Side-chain substitutions in a minibinder designed against a universal stress protein

The target was a universal stress protein from Burkholderiaceae, possibly a single domain of it, and the binder was an 88-residue minibinder.

Target sequence: MSYKTLLVHLDDSERCQARVELALNLAGRWNAHLIGLYVVCQDLLEPLFRPGEPLELTAYERLCDARRKQAEARLLAAAERAGRRVEWRAPARP

Starting binder sequence: MTVAIVGWDSEEDWRKSGIAEGREPTTIEAGGEPATAYKISDRTWAATFDYRDEYIEAIIISDSDEPLKDPDAHVANVFLLALDILRQ

The site comprised the target's N-terminal loop (Met1 to Lys4), the following strand (Thr5 to His9) and a helical face running from Arg15 to Trp30. The binder paired its first strand with the target's strand and laid its second helix alongside. All structures and statements about binding here came from computation, not experiment. Each variant was made from the current lead, initially the starting design, and its substitutions were carried forward only if it ranked higher.

The first variant was Glu54→Asp + Leu81→Val. Binder Glu54 had lain against target Arg15 and Arg19, forming a salt bridge with the latter, and Leu81 had touched target Trp30. The variant ranked lower. Asp54 bridged to both arginines but no longer packed against Arg19, while Val81 met target Leu26 and Arg29 instead of Trp30. Binder Ile85 also lost Arg29. The shorter side chains may have given up useful packing.

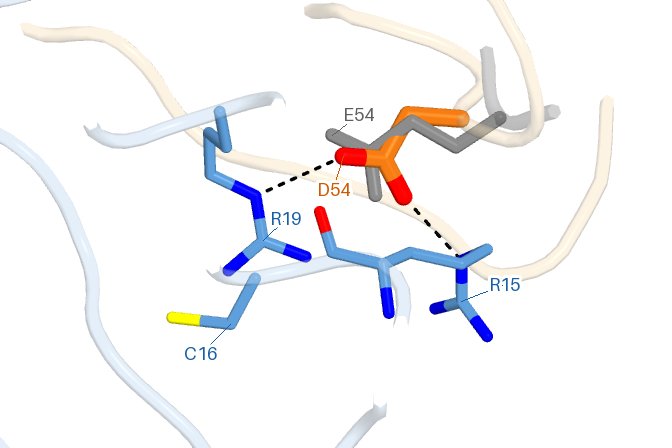
Glu54→Asp beside target Arg15 and Arg19, with the old side chain gray, the new one orange and target residues blue. Here and below, any dashes link polar atoms that lie close in one sampled model; only those that persist from model to model count as bonds in the text.

Tyr51→Asp + Val78→Leu changed binder residues that had rested on target Leu22 and Trp30, respectively. Predicted affinity decreased sharply, and the binder could not be placed reliably. A carboxylate is a poor partner for leucine, and the larger Leu78 may have crowded the tryptophan, but the effects were not separated.

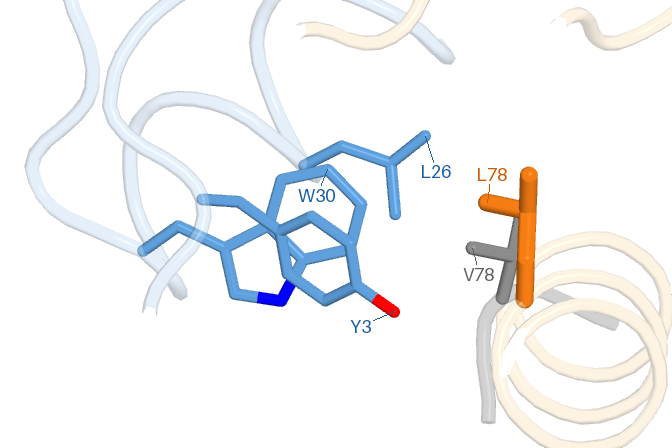
Val78→Leu with target Tyr3, Leu26 and Trp30.

Met1→Arg + Ile5→Tyr altered the pairing strand. Binder Met1 had touched target Tyr3 and made backbone hydrogen bonds to Ser2, Lys4 and Thr5. Ile5 had bonded through its backbone to target Leu7 and His9, with its side chain against Leu6, Val8 and Arg19. The calculation strongly disfavored the variant and gave no dependable complex. An aromatic ring at position 5 may have been too bulky for the paired strands to close.

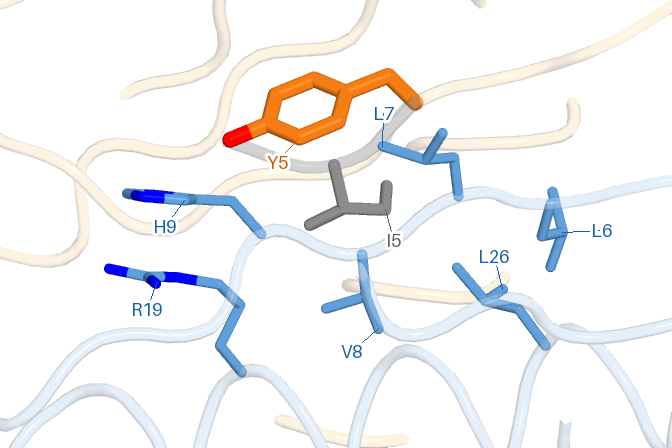
Ile5→Tyr among target Leu6, Val8, Arg19 and Leu26.

In His74→Arg + Ile85→Val, both substitutions lay in the binder's second helix. His74 had touched and hydrogen-bonded to target Tyr3, and Ile85 had spanned target Leu22, Asn25, Leu26 and Arg29. The result was a large predicted loss. Arg74 reached target Met1 instead of Tyr3, to which binder Asn77 also lost its hydrogen bond, and Val85 kept only Leu22 and Asn25. The helix had probably loosened at both ends.

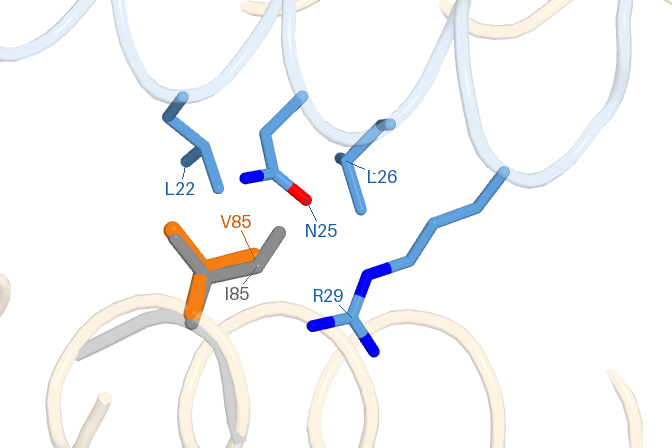
Ile85→Val facing target Leu22, Asn25, Leu26 and Arg29.

Val3→Thr + Ala4→Ile followed. Binder Val3 had nestled against target Tyr3 and Trp30 while its backbone bonded to Thr5 and Leu7, and Ala4 had touched target Leu7. This variant scored far below the current lead, with no trustworthy binding geometry. Threonine resembles valine in shape, but its hydroxyl may have been costly to bury between aromatic rings. The added bulk of Ile4 could also have contributed.

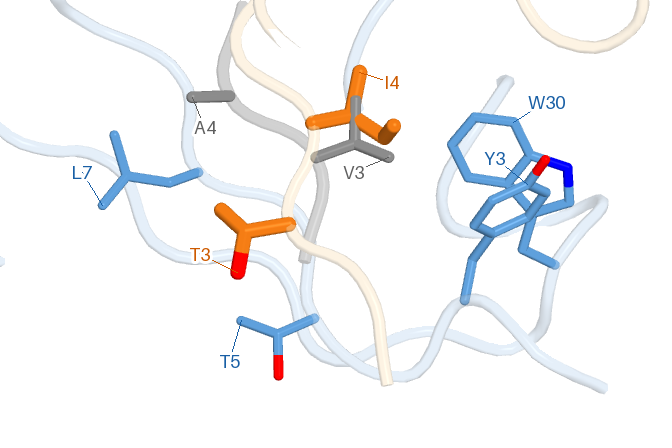
Val3→Thr + Ala4→Ile, laid onto the earlier design's pose, with target Tyr3, Leu7 and Trp30.

Glu54→Lys + Asp84→Pro replaced the binder's salt-bridge partners for target Arg19 and Arg29. It ranked much lower, and its position on the target was uncertain. Lysine would have brought a positive charge to an arginine-rich patch, while proline, which lacks a backbone amide hydrogen, may have disturbed the helix.

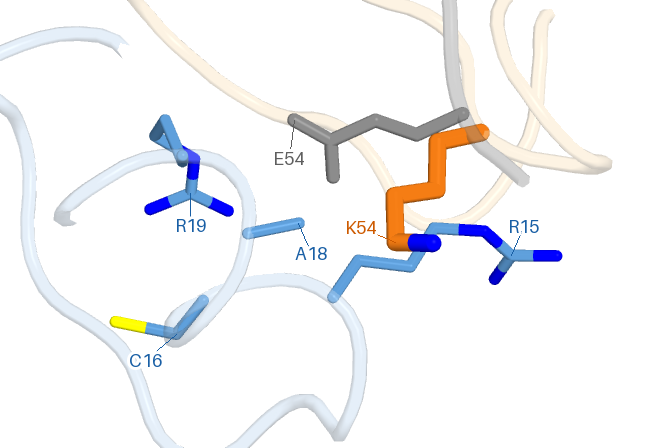
Glu54→Lys near target Arg15, Ala18 and Arg19.

Before Arg52→Phe + Asn77→Ala, binder Arg52 had only grazed target Ala18, whereas Asn77 had hydrogen-bonded to target Tyr3. Predicted affinity decreased markedly. Phe52 and binder Tyr51 both settled against Ala18, but Ala77 scarcely reached Tyr3, and binder Ala4 and Ile85 lost target Leu7 and Arg29, respectively. The new nonpolar contacts apparently did not make up for the missing hydrogen bond and packing.

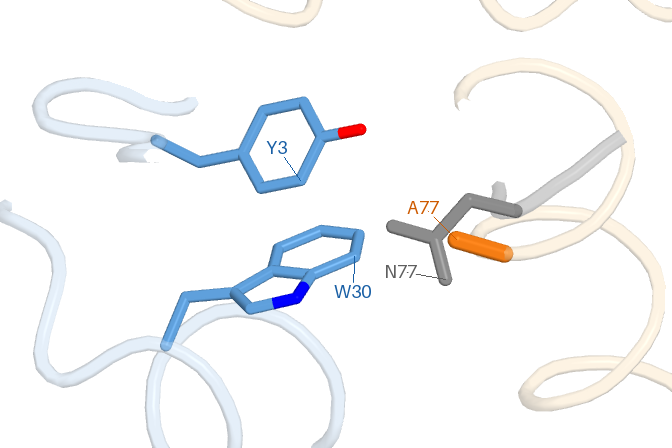
Asn77→Ala beside target Tyr3 and Trp30.

Asp9→Gly + Arg52→Asp involved binder loops, where Asp9 had formed a salt bridge with target Arg15 and Arg52 had brushed target Ala18. The pair was heavily disfavored by the calculation. Neither new residue held a lasting contact. Binder Asp53 lost Arg15, and Ile5 shifted from target Val8 to Leu26. Glycine may have left the loop too flexible and without a side chain to meet Arg15.

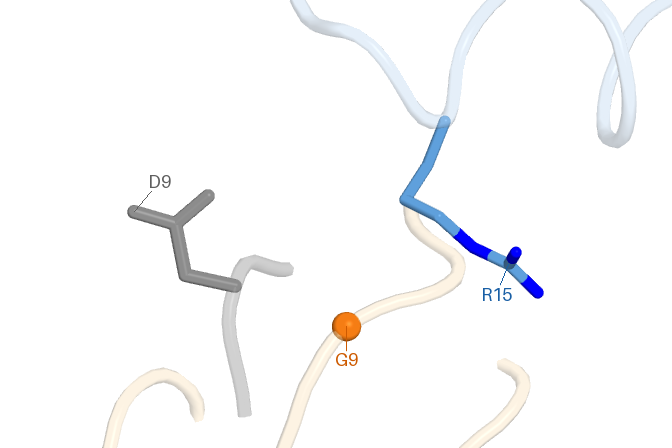
Asp9→Gly opposite target Arg15.

Val3→Ala + Asp9→Thr changed the binder valine beside target Tyr3 and Trp30 and the aspartate paired with target Arg15. A large predicted loss followed, and no bound arrangement emerged with confidence. Alanine would have left a gap beside the aromatic rings, although the share due to Thr9 was unknown.

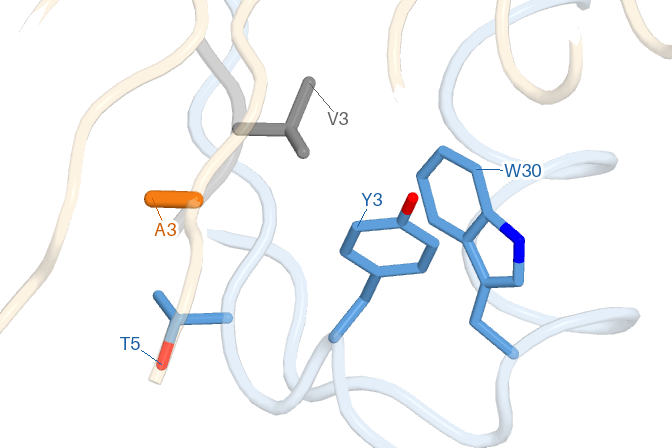
Val3→Ala, laid onto the earlier design's pose, with target Tyr3, Thr5 and Trp30.

Val6→Thr + Gly7→Gln concerned the end of the binder's first strand. Both original residues had made only glancing contact with target Arg19, as had Val6 with target His9. The variant ranked far lower and could not be modelled convincingly on the target. Such faint contacts did not explain the result, though a side chain at position 7 may have lacked room.

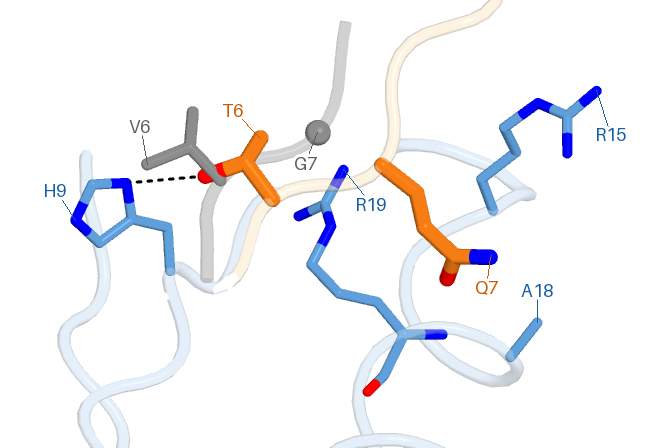
Val6→Thr + Gly7→Gln near target His9, Arg15 and Arg19.

Glu54→Lys + Asp84→Glu returned to the binder acids that had bridged to target Arg19 and Arg29. It scored far below the current lead, and its placement was unresolved. Since position 84 kept its charge and avoided proline this time, repulsion between Lys54 and the target arginines was the simplest explanation for both lysine variants.

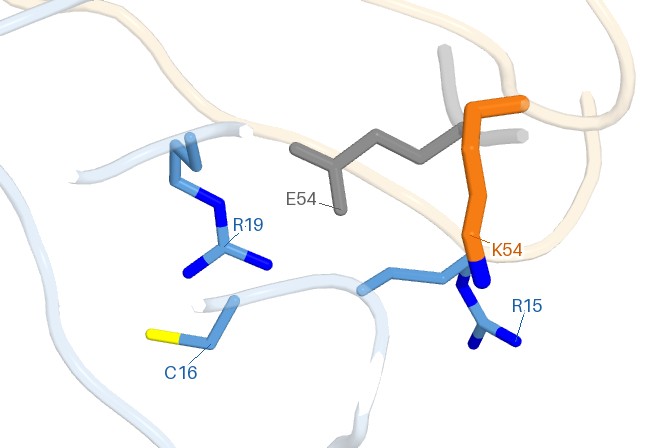
Glu54→Lys, laid onto the earlier design's pose, beside target Arg15 and Arg19.

In Ile5→Asn + Glu54→Arg, the binder isoleucine had lain against target Leu6, Val8 and Arg19, and the glutamate against target Arg15 and Arg19. Predicted affinity decreased steeply, without a credible model of the complex. Either substitution might have sufficed, since one put a polar amide among aliphatic side chains and the other set like charges together.

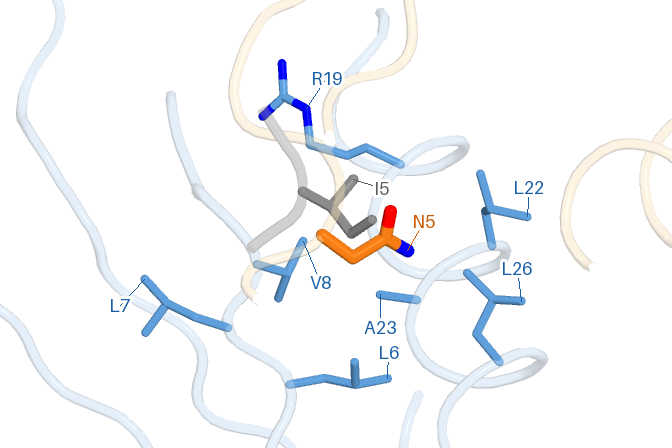
Ile5→Asn among target Leu6, Val8, Leu22 and Ala23.

Tyr51→Arg + Gln88→Leu replaced the binder ring that had covered target Leu22 and a terminal residue that had skimmed target Arg29. The calculation strongly disfavored it. Arg51 only brushed target Ala18, Leu88 found no stable partner, and binder Ile5 and Glu54 lost their packing against target Val8 and Arg19, respectively. Binder Leu86 did reach Leu22. Together with the aspartate variant, this suggested that charge was unsuitable at position 51.

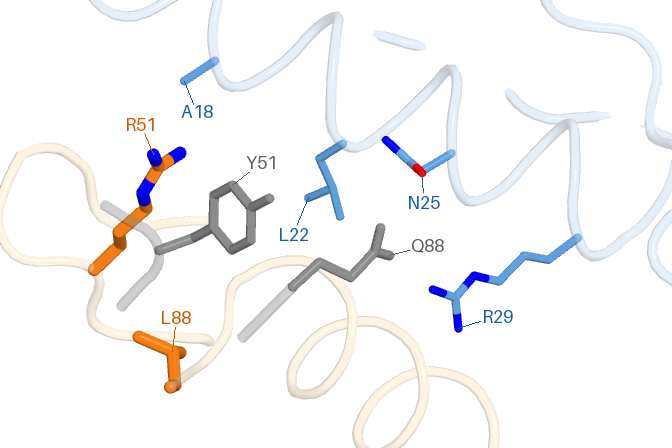
Tyr51→Arg + Gln88→Leu with target Ala18, Leu22 and Arg29.

Glu54→Asp + Val78→Ala shortened the binder side chains that had met the target's Arg15 and Arg19 pair and its Trp30. This variant ranked much lower and had no well-defined position on the target. Asp54 had been compatible with a modelled complex in the first variant, so lost packing at position 78 was a plausible cause of the larger decline.

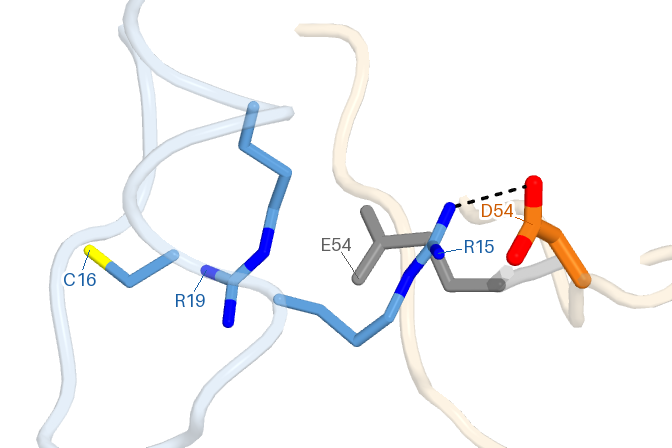
Glu54→Asp with target Arg15, Cys16 and Arg19.

For Val3→Lys + Ile56→Trp, the original binder valine had contacted target Tyr3 and Trp30, and the isoleucine had lain just within reach of target Arg19 and Leu22. The predicted loss was large, and the binding mode remained in doubt. Lysine would have buried a charge in an aromatic patch, and tryptophan may have overfilled the space at position 56.

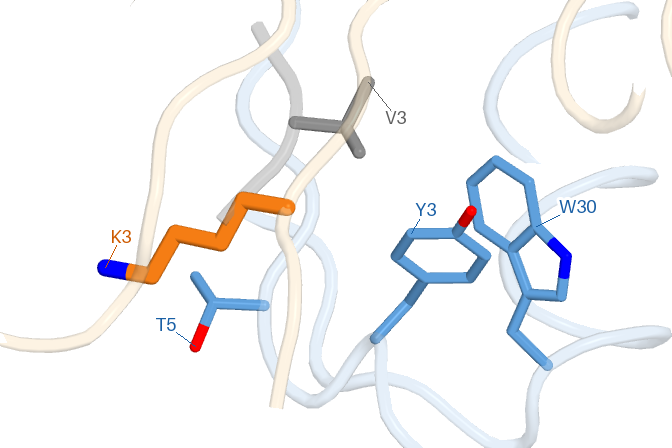
Val3→Lys, laid onto the earlier design's pose, with target Tyr3, Thr5 and Trp30.

Ala4→Ser + Ile56→Lys exchanged the binder alanine on target Leu7 and the isoleucine that had grazed target Arg19 and Leu22. It scored far below the current lead. Ser4 retained Leu7, but Lys56 made no persistent contact. Binder Met1 lost its backbone bond to target Ser2, and Ile5 moved from target Val8 toward Leu22 and Ala23. These shifts suggested that Ile56 might have supported the interface indirectly.

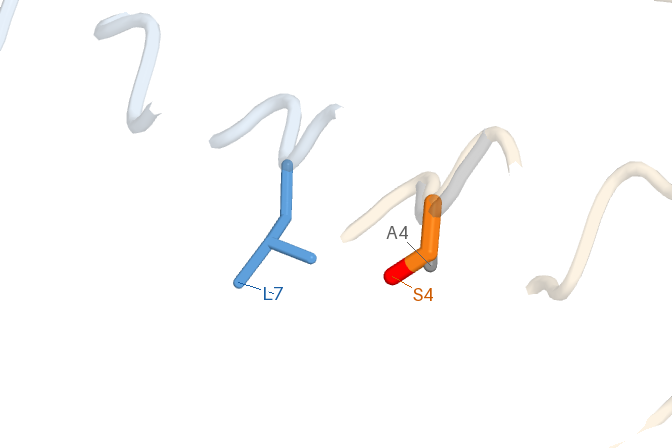
Ala4→Ser against target Leu7.

Asp9→Pro + His74→Asp replaced the binder's salt bridge to target Arg15 and the histidine that had hydrogen-bonded to target Tyr3. The variant ranked higher and became the current lead. Pro9 lay against Arg15 without a salt bridge, while Asp74 preserved both the packing and the hydrogen bond with Tyr3 and also touched target Met1. Proline may have stiffened the loop in a way glycine and threonine could not, and aspartate, unlike arginine, appeared to suit the tyrosine. Neither was tested alone.

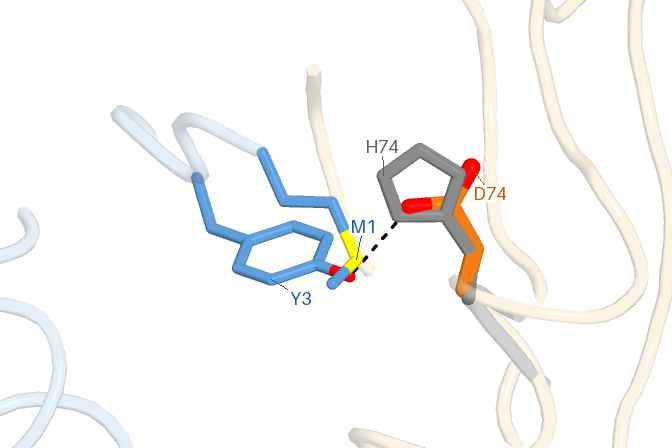
His74→Asp beside target Met1 and Tyr3.

Ile5→Leu + Val6→Glu was made on this new background. Binder Ile5 had touched target Leu6, Val8 and Arg19, and Val6 had been at the margin of target His9 and Arg19. Predicted affinity increased, and both substitutions joined the current lead. Leu5 kept the backbone bonds and the contacts with Leu6 and Val8, but exchanged Arg19 for target Leu22 and Ala23. Glu6 came to rest on His9. Leucine, branching farther from the backbone, may have filled the hydrophobic groove better, although the gain belonged to the pair.

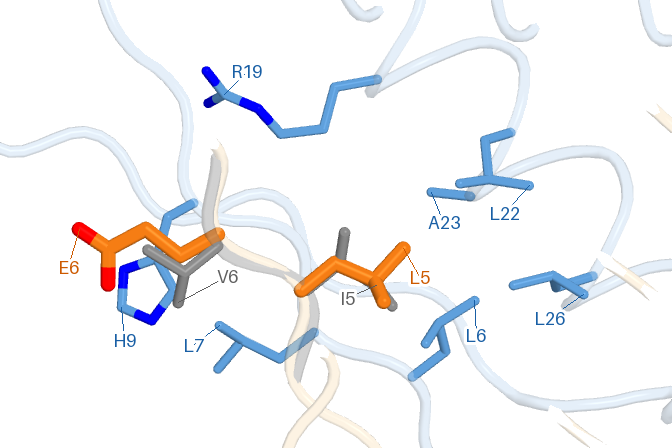
Ile5→Leu + Val6→Glu with target Leu6, His9, Leu22 and Ala23.

Met1→Ile + Glu54→Arg came next. In the current lead, binder Met1 touched target Met1 and Tyr3, and Glu54 formed salt bridges with both target Arg15 and Arg19. The variant was strongly disfavored by the calculation. Ile1 kept Tyr3 and its backbone bonds but lost target Met1, while Arg54 merely lay against Arg15. Binder Ile85 also lost target Leu22 and Arg29. As with the other basic residues at position 54, charge reversal was the likeliest cause.

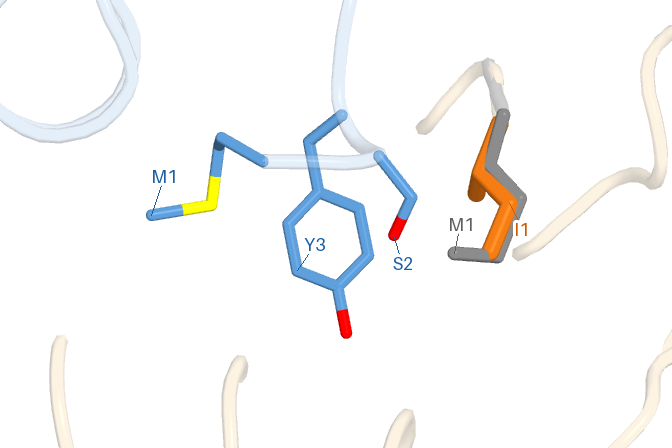
Met1→Ile near target Met1, Ser2 and Tyr3.

The best design overall therefore carried Ile5→Leu + Val6→Glu + Asp9→Pro + His74→Asp. It ranked far higher than the starting design, and its interface was predicted with confidence.

Final binder sequence: MTVALEGWPSEEDWRKSGIAEGREPTTIEAGGEPATAYKISDRTWAATFDYRDEYIEAIIISDSDEPLKDPDADVANVFLLALDILRQ

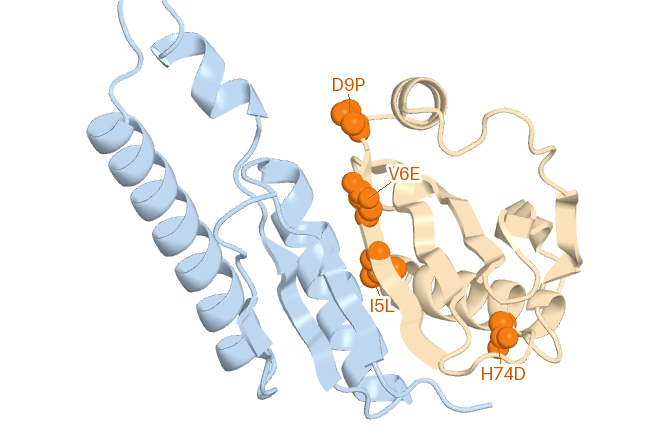
The whole final complex, with the target pale blue, the binder pale orange and side chains that differ from the start as orange spheres.

Because substitutions always came in pairs, preferences at single positions remained inferences. The predictions favored a binder whose first strand paired with the target's backbone from Ser2 to His9 and presented closely fitting aliphatic side chains: valine at position 3 for target Tyr3 and Trp30, alanine at 4 for Leu7, and leucine at 5 for Leu6, Val8, Leu22 and Ala23. Binder Tyr51, Val78, Leu81 and Ile85 covered the target's helical face from Leu22 to Trp30. Around this core, the favored design placed glutamate at 54 by target Arg15 and Arg19, aspartate at 84 by Arg29, and hydrogen-bonding Asp74 and Asn77 by Tyr3, with Glu6 against His9 and Pro9 against Arg15. The predictions argued against a positive charge at 54 or 74, charge at 51, polar residues at 3 or 5, bulky replacements at 5, 7 or 56, and trimming the hydrophobic side chains that faced the target's helix.